# Minibinder design against a bacterial VapC toxin

The target is a bacterial toxin of the VapC family, the ribonucleases of many type II toxin-antitoxin systems. The site is a mostly helical surface, with small and hydrophobic side chains bordered by charged and polar ones.

Target sequence: MTNRLFIDTGFALSLAFASNIHYAKAVELEQEILRQQARLVTTHAVLTEIGNALSREKYRAAAARLLQGFENNPMVEIVPVTSDLYAKAFVLYRQRPDKCWGMTDCISFVVMHEQSITEALAHDIDFEQAGFTALLR

Starting binder, 66 residues: MARKYSKEEVRRFRAAFSPEQREVVDNFLRLQRALAEIRGEDGFDEEEVLERIVRLFREKGWIPPE

Predicted starting complex, target first:
Amino acid sequence: MTNRLFIDTGFALSLAFASNIHYAKAVELEQEILRQQARLVTTHAVLTEIGNALSREKYRAAAARLLQGFENNPMVEIVPVTSDLYAKAFVLYRQRPDKCWGMTDCISFVVMHEQSITEALAHDIDFEQAGFTALLR
Amino acid sequence: MARKYSKEEVRRFRAAFSPEQREVVDNFLRLQRALAEIRGEDGFDEEEVLERIVRLFREKGWIPPE
Repeated sequence: MTNRLFIDTGFALSLAFASNIHYAKAVELEQEILRQQARLVTTHAVLTEIGNALSREKYRAAAARLLQGFENNPMVEIVPVTSDLYAKAFVLYRQRPDKCWGMTDCISFVVMHEQSITEALAHDIDFEQAGFTALLR
Repeated sequence: MARKYSKEEVRRFRAAFSPEQREVVDNFLRLQRALAEIRGEDGFDEEEVLERIVRLFREKGWIPPE
């Protein structure tokens, strides 16, 4: 595991539900991140997806604290989705009609490429298809 | 209910880390509390989790032994 990792939505959601098939592995990765003091990178597009997934009333207060925890953590860089970043992601989205990559994934791939990040805290095959390592697989 | 750790023991746990490490551990604890609440878990014990992190770091040599 390298010392800079990308956080995908699936990682956060795997930790949010103990019944999730990836829960045990996500917990192991969390401990490894702490052990290595790894730097984490994500985007506001990913945080938006987490917020939407945990939008029900019973999760609302805890989800807000979770999102604030990412925003306030100096070990986590949150990349804003600027017009320039979106445009770059949209080029990738258009160029790969053969893939089922959503816009959030395309934004993630652009950030990972530009920051030379090769490993993602993710279980989605899209990351492997894009040439990255998905650590929850 | 009796406390598992004294306030002095908790201070010593926190003092085992560098200032930079303390920020990382404190943010980790905040995230763990939020996740436990989402999972519907009662009784999240930050002091117990902190003690386990201190023990782990000492076993790995990342901070000095006691």

The binder lays its second helix across the site, while its third helix and the following loop meet the rim near the target's Leu34 and Arg35. All structures and effects described here are computed, and none has been measured. Each mutant is compared with the parent, meaning the best design up to that point. Changes are always made in the binder.

## Helix 2 across the site

The first mutant has leucine in place of Gln21 and tryptophan in place of Ala34. In the parent, Gln21 only grazes the target's Gln37, while Ala34 lies against the target's Arg65 and Leu66. Predicted affinity is far lower, and the mutant cannot be placed on the target with confidence. A plausible reason is that an indole ring does not fit where a methyl group lets the helices approach closely, though Leu21 may contribute.

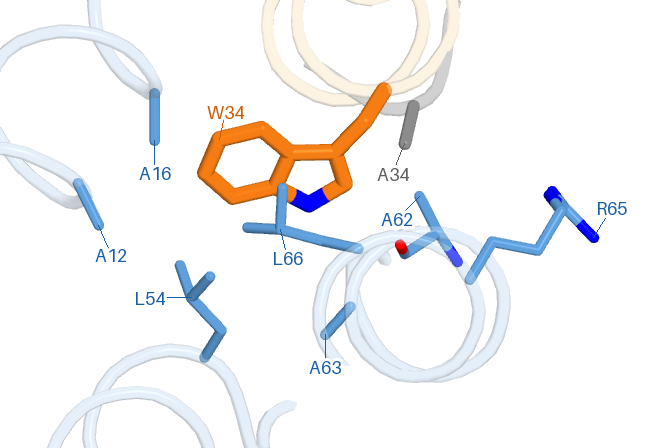
Tryptophan in place of Ala34, overlaid on the parent's pose near the target's Arg65 and Leu66, with the old side chain gray, the new one orange and target residues blue. These views use one predicted model apiece and draw its polar contacts as dashes; the description keeps to bonds found in a majority of the models.

Next come glutamate in place of Asn27, which rests on the target's Asn73, and glutamine in place of Leu31, which covers the target's Gly69. This mutant is predicted to bind much worse, with no reliable binding arrangement. Glycine leaves a shallow hollow on a helix that leucine can fill, so a polar amide may be a poor substitute. The new charge at 27 could also be responsible.

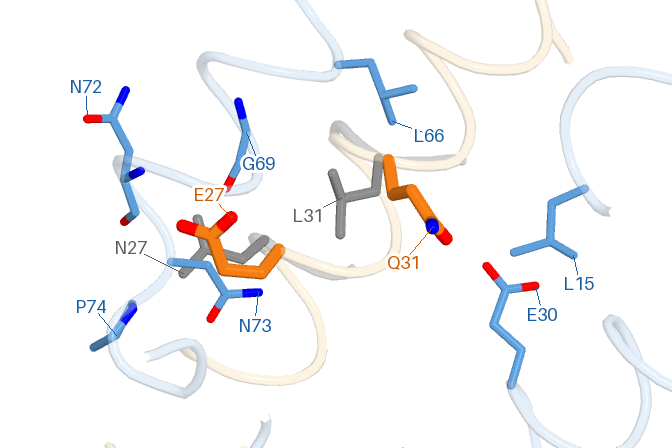
Glutamine in place of Leu31 and glutamate in place of Asn27, overlaid on the parent's pose near the target's Gly69 and Asn73.

Another mutant carries histidine in place of Leu31 and phenylalanine in place of Glu37. Leu31 is the contact over the target's Gly69, and Glu37 touches the target's Ala62 and forms a salt bridge with its Arg65. The predicted effect is strongly negative, and the binder's position is again uncertain. Putting a polar ring at a nonpolar contact and removing a charge pair could each be costly.

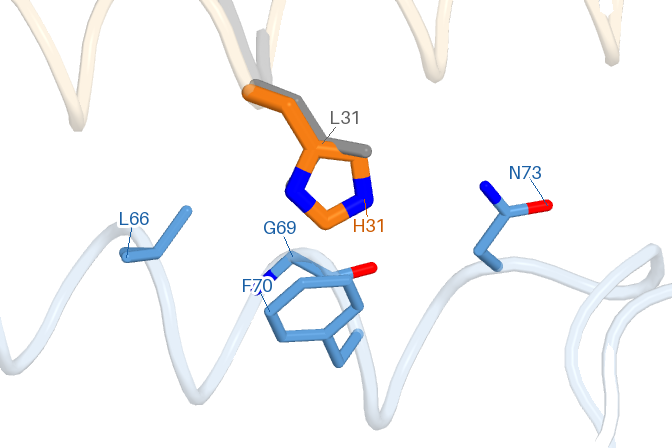
Histidine in place of Leu31, overlaid on the parent's pose among the target's Leu66, Gly69, Phe70 and Asn73.

Isoleucine in place of Glu23 is paired with lysine in place of Phe28. Glu23 sits against the target's Pro74, and Phe28 against the target's Glu30 and Leu34. Predicted affinity falls a long way, and no dependable complex emerges. Lysine might in principle pair with Glu30, but it probably cannot cover Leu34 as a ring does. The role of Ile23 cannot be separated out.

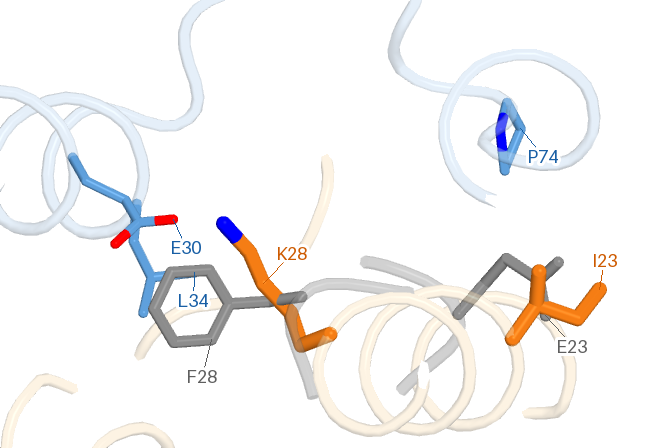
Lysine in place of Phe28 and isoleucine in place of Glu23, with the target's Glu30, Leu34 and Pro74.

## Helix 3, the loop and the rim

At the rim, a mutant has methionine in place of Ile53 and aspartate in place of Trp62. The old residues touch the target's Leu34 and Arg35, respectively. The predicted effect is about neutral. Met53 keeps the Leu34 contact, and Asp62 makes a hydrogen bond to the target's Gln37, which may offset the loss of the ring. The starting design remains the parent.

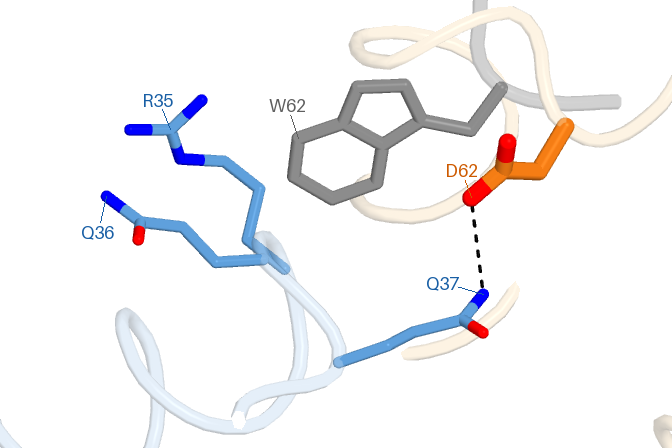
Aspartate in place of Trp62, beside the target's Arg35, Gln36 and Gln37.

The next changes are leucine in place of Ala16 and alanine in place of Lys60. The binder's Ala16, in helix 1, has no consistent contact with the target, and Lys60 just brushes the target's Arg35. This mutant is predicted to bind much better, and it becomes the parent.

Ala60 now rests against Arg35, and the binder's Leu56 gains contact with the target's Gln31. Trp62 gives up its packing against Arg35, instead hydrogen bonding to that residue's backbone and lying against the target's Gln37. Removing a long, positive side chain beside an arginine may let the rim settle closer. Leu16 makes no lasting target contact, but it could help by stabilizing the binder's fold.

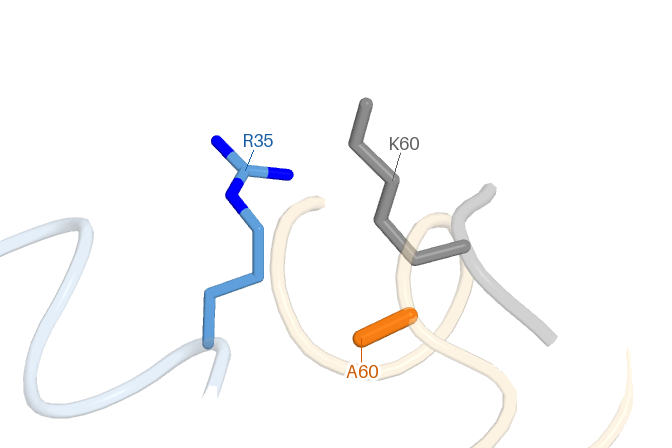
Alanine in place of Lys60, next to the target's Arg35.

A further mutant has glutamate in place of Ile53, now only lightly touching the target's Leu34, and serine in place of Trp62, with its new contacts to the target's Arg35 backbone and Gln37. Predicted affinity is lower. Glu53 lies against Leu34 and the binder's Phe57 gains contact with Gln37, but Ser62 loses the hydrogen bond and scarcely reaches Gln37. Tryptophan may matter more in this parent than in the starting design, or a carboxylate may sit poorly beside leucine.

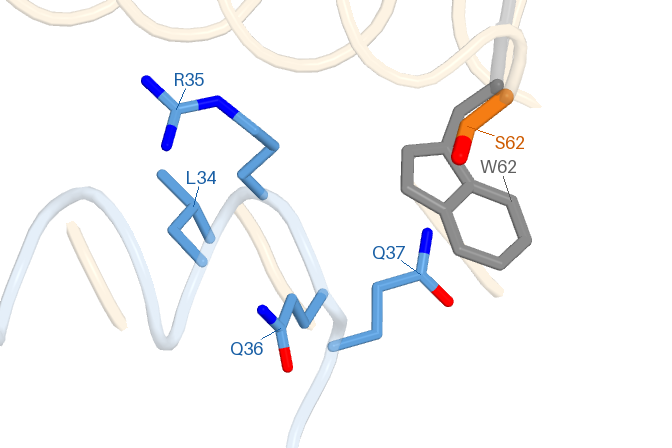
Serine in place of Trp62, with the target's Leu34, Arg35, Gln36 and Gln37.

Isoleucine in place of Val24 comes with tyrosine in place of Leu56. Val24 contacts the target's Met75, and Leu56 the target's Gln31. The predicted effect is negative. Ile24 still meets Met75, Tyr56 spreads over the target's Gln31, Leu34 and Arg35, and the binder's Ile53 sits more firmly on Leu34. These added contacts do not explain the loss, though the extra bulk may be awkward to accommodate.

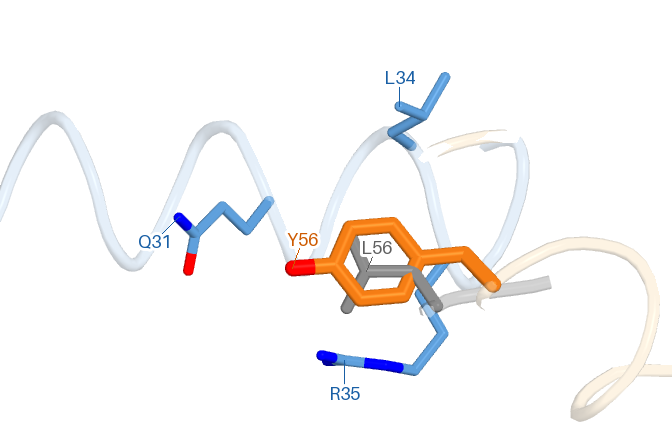
Tyrosine in place of Leu56, facing the target's Gln31, Leu34 and Arg35.

## The Asn73 loop and the flanks of the site

This mutant has glutamine in place of Asn27 and lysine in place of Ile53, residues that touch the target's Asn73 and, lightly, its Leu34. It is predicted to bind worse. Gln27 extends across the target's Asn72, Asn73 and Pro74, and Lys53 lies against Leu34. The binder's Leu31 gains the target's Phe70, while its Ile38 loses the target's Phe17. As with glutamate, a charge at 53 may be unwelcome, although neither charged residue is tested alone.

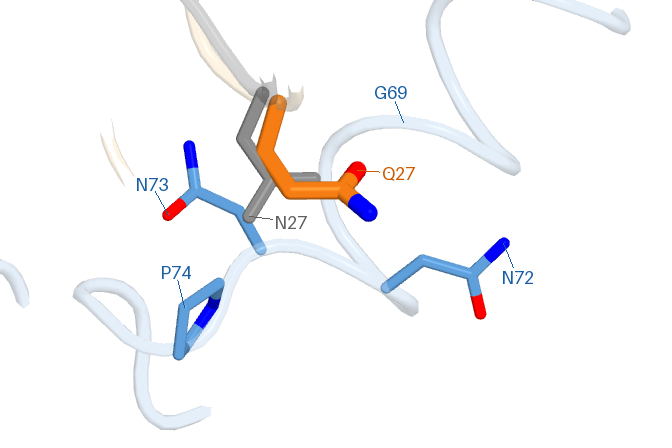
Glutamine in place of Asn27, near the target's Asn72, Asn73 and Pro74.

Glutamine in place of Phe28 is combined with isoleucine in place of Arg39. Phe28 covers the target's Leu34. Arg39 hydrogen bonds to the backbone of the target's Leu15 and lies along its Ala16, Ala18 and Tyr23. Predicted affinity is much lower, with no trustworthy placement of the binder. Isoleucine has neither arginine's reach nor its side-chain donors, and glutamine is a poor cover for leucine, so two anchors may be lost at once.

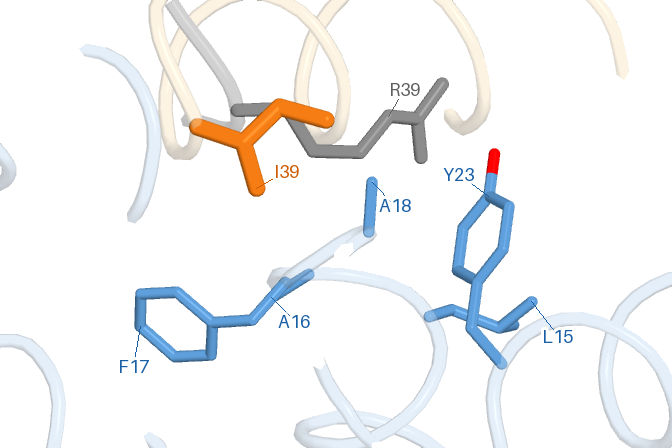
Isoleucine in place of Arg39, with the target's Leu15, Ala16, Phe17, Ala18 and Tyr23.

Next are tyrosine in place of Phe28 and tyrosine in place of Leu56, whose partners on the target are Leu34 and Gln31, respectively. The predicted effect is negative. Tyr28 keeps Leu34 and adds the target's Glu30, while Tyr56 again spans the target's Gln31, Leu34 and Arg35. Both mutants containing Tyr56 trail the parent, which casts suspicion on the ring there without isolating it.

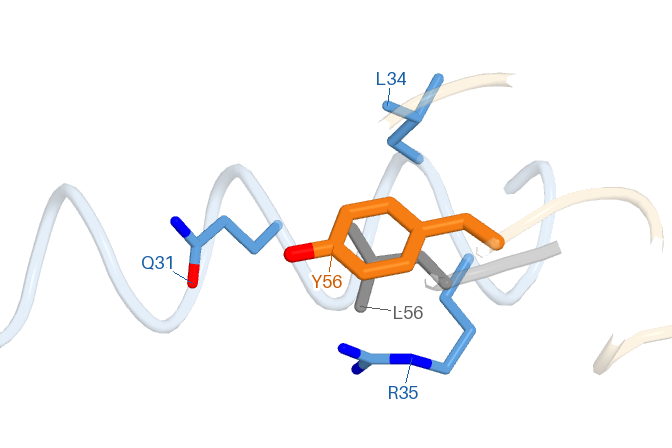
Tyrosine in place of Leu56, alongside the target's Gln31, Leu34 and Arg35.

Another mutant has histidine in place of Asn27 and isoleucine in place of Leu56. The old side chains touch the target's Asn73 and Gln31, respectively. Predicted affinity is higher, and both changes pass into the new parent.

His27 covers the target's Asn72, Asn73 and Pro74, Ile56 meets its Gln31, Leu34 and Arg35, and the binder's Leu31 gains the target's Phe70. Gln27 and Tyr56 reach these same residues in less successful mutants, so reach alone is not the explanation. A flat imidazole may suit the loop, or a compact aliphatic group may suit the rim, and either change could carry the gain.

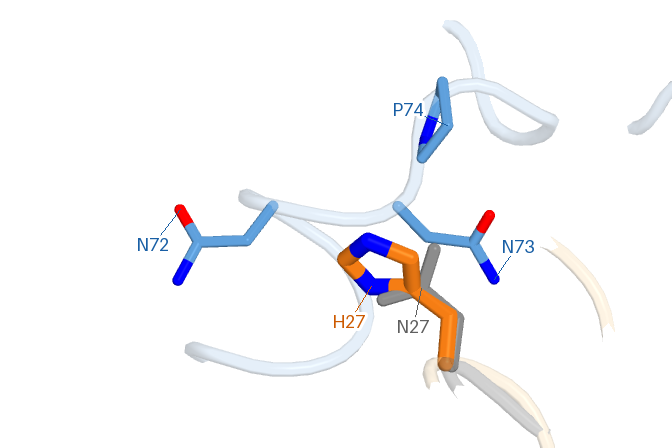
Histidine in place of Asn27, against the target's Asn72, Asn73 and Pro74.

## Around the target's Arg65 and Leu34

Here the changes are tyrosine in place of Glu37 and phenylalanine in place of Ile53. Glu37 holds the salt bridge with the target's Arg65 and touches its Ala62, while Ile53 grazes the target's Leu34. The mutant is predicted to bind far worse. Tyr37 loses the bridge and hardly reaches Ala62. Phe53 meets Leu34, but the binder's Phe57 loses that contact. The binder's Leu31 also leaves the target's Phe70, while its Phe28 gains the target's Met75. The missing charge pair and crowding at the rim are both plausible causes.

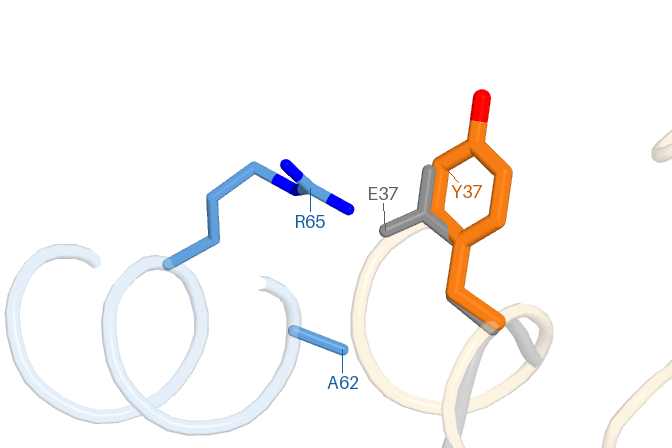
Tyrosine in place of Glu37, near the target's Ala62 and Arg65.

Aspartate in place of Glu37, the partner of the target's Ala62 and Arg65, is tested with alanine in place of Arg52, which skims the target's Gln31. The predicted effect is large and negative. Asp37 keeps the salt bridge but loses Ala62, Ala52 makes no regular target contact, and the binder's Leu31 loses the target's Phe70. Glutamate's extra methylene may be needed to reach both partners. Aspartate is also a poorer helix former, and the loss of Arg52 may matter too.

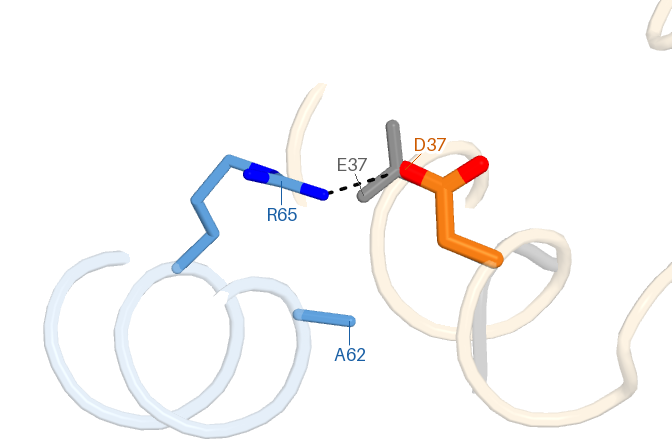
Aspartate in place of Glu37, with the target's Ala62 and Arg65.

In helix 3, a mutant has serine in place of Glu47, which has no stable contact with the target, and valine in place of Ile53, which touches the target's Leu34 only lightly. It is predicted to bind better and takes over as the parent. Ser47 likewise has no stable target contact, and Val53 still only grazes Leu34. The contacts do not explain the gain, which may arise from packing or charge within the binder.

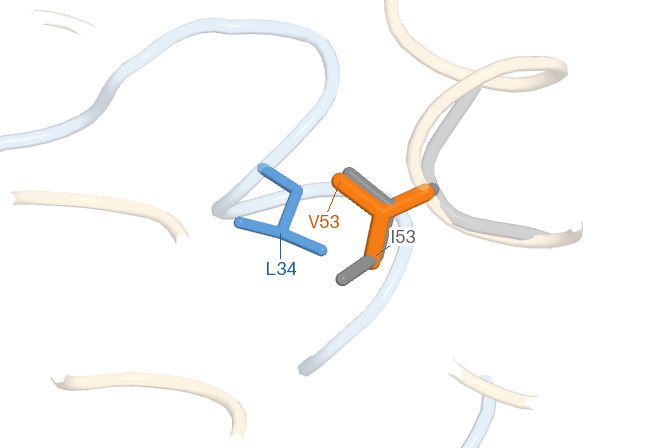
Valine in place of Ile53, beside the target's Leu34.

## The patch around the target's Leu15 and Ala16

Threonine in place of Val24 is paired with tyrosine in place of Ile38. Val24 rests on the target's Met75, and Ile38 nestles among its Ala16, Leu54, Tyr59, Ala62 and Leu66. Predicted affinity drops sharply.

Tyr38 exchanges Leu66 for the target's Ala63, and Thr24 leaves Met75 to brush the target's Leu34 and Gln37. Three other binder residues lose target contacts: Glu23 with Pro74, Leu31 with Gly69, and His27 its hydrogen bond to the Asn72 backbone. This suggests that helix 2 shifts, either levered by an oversized ring or loosened by the polar threonine.

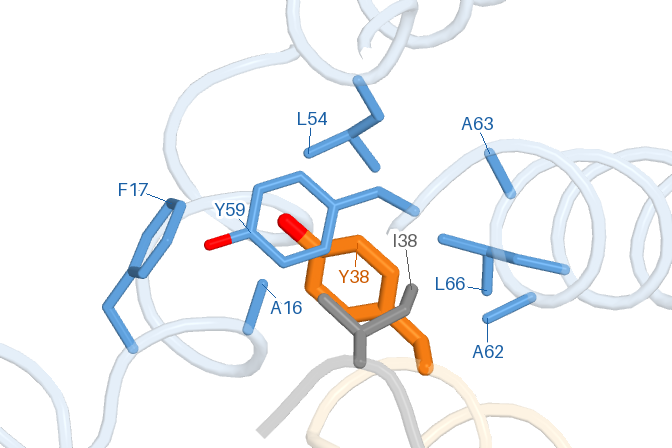
Tyrosine in place of Ile38, among the target's Ala16, Leu54, Tyr59, Ala62, Ala63 and Leu66.

The next mutant has valine in place of Glu37 and valine in place of Ala60. Glu37 engages the target's Ala62 and Arg65, and Ala60 lies against the target's Arg35. The predicted effect is negative. Val37 keeps Ala62 but cannot form the salt bridge, while Val60 still touches Arg35. Considered with the aspartate mutant, this suggests that position 37 needs both charge and length, although the added bulk at 60 may share the cost.

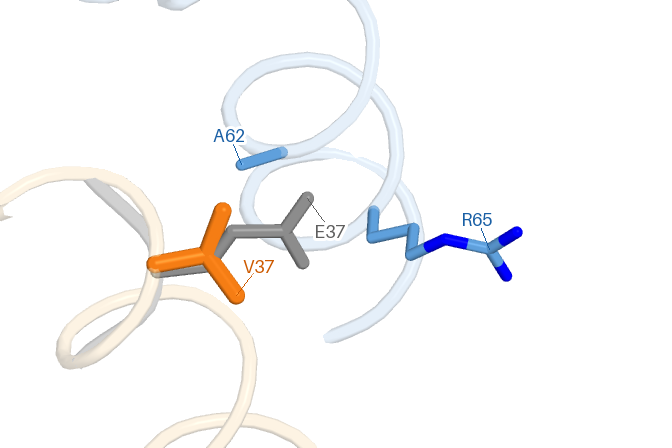
Valine in place of Glu37, facing the target's Ala62 and Arg65.

Arginine in place of Leu35 comes with leucine in place of Phe57. The binder's Leu35 sits among the target's Leu15, Ala16 and Leu66, while Phe57 now only skims the target's Leu34 and Gln37. This mutant is predicted to bind much worse. The new arginine keeps Leu15 and forms a salt bridge with the target's Glu30, but gives up Ala16 and Leu66. The binder's Glu37 and Ile38 also lose the target's Ala62 and Leu66, respectively. Leu57 keeps the light contacts of Phe57, so the likelier cause is that a salt bridge cannot repay the lost hydrophobic packing.

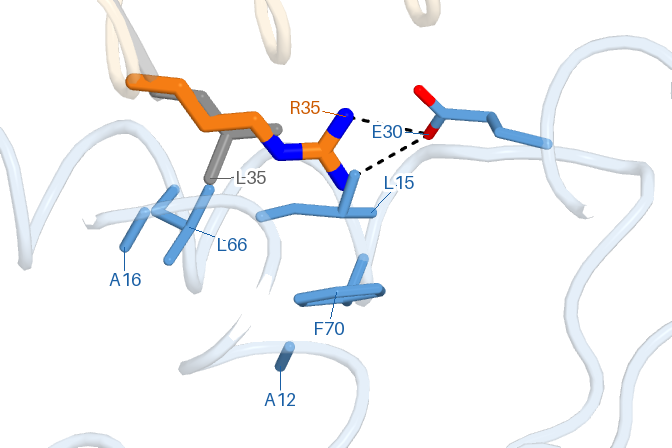
Arginine in place of Leu35, with the target's Leu15, Ala16, Glu30 and Leu66.

Another mutant has methionine in place of Leu35 and methionine in place of Arg39. Leu35 fills the target's Leu15, Ala16 and Leu66 patch. Arg39 bonds to the target's Leu15 backbone and lies along its Ala16, Phe17, Ala18 and Tyr23. Predicted affinity is far lower, and the binding arrangement is unresolved. Like isoleucine, methionine at 39 has no side-chain donor for the backbone bond. At 35, its flexible chain may also fit less snugly than leucine.

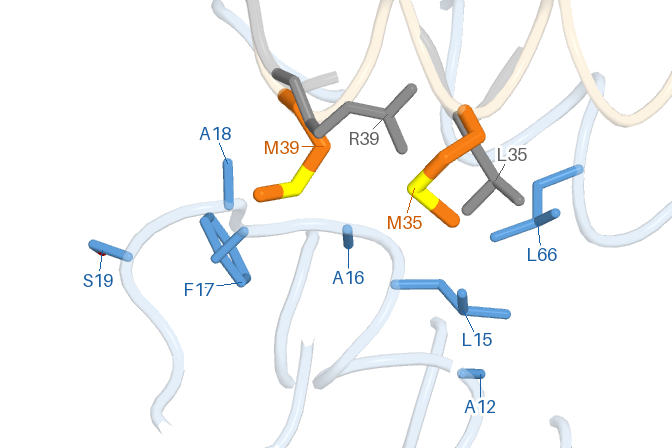
Methionine in place of both Arg39 and Leu35, overlaid on the parent's pose near the target's Leu15, Ala16, Phe17, Ala18 and Leu66.

## The whole interface

The best design carries six changes: Leu16, His27, Ser47, Val53, Ile56 and Ala60. It is predicted to bind far better than the starting design, and its interface is modelled with confidence.

Final binder sequence: MARKYSKEEVRRFRALFSPEQREVVDHFLRLQRALAEIRGEDGFDESEVLERVVRIFREAGWIPPE

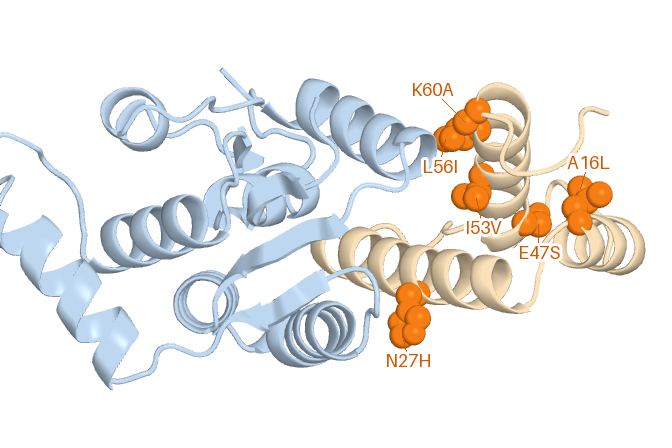
The final complex, with the target pale blue, the binder pale orange and the side chains that differ from the start as orange spheres.

Every mutant combines two changes, so the preferences at single positions are inferences. The predictions favor a binder whose second helix carries the interface with closely fitting nonpolar side chains. These are Val24 on the target's Met75, Phe28 on its Leu34, Leu31 over its Gly69, a small Ala34 against its Arg65 and Leu66, and Leu35 and Ile38 around its Ala16 and Leu66.

Among the binder's polar residues, the predictions favor Glu37, long enough to touch the target's Ala62 while pairing with its Arg65, and Arg39, which bonds to the target's Leu15 backbone. His27 suits the target's Asn72 to Pro74 stretch and bonds to the Asn72 backbone. The binder's Gln32 hydrogen bonds to the target's Glu30, but no mutant tests it.

At the rim, the predictions favor compact, uncharged residues at binder positions 53, 56 and 60, with Trp62 bonded to the target's Arg35 backbone. They argue against large rings at binder positions 34, 37, 38 and 56, polar or charged groups at 28, 31, 35 and 53, and a long positive side chain at 60. A new contact appears to be a poor trade when it displaces the packing along helix 2.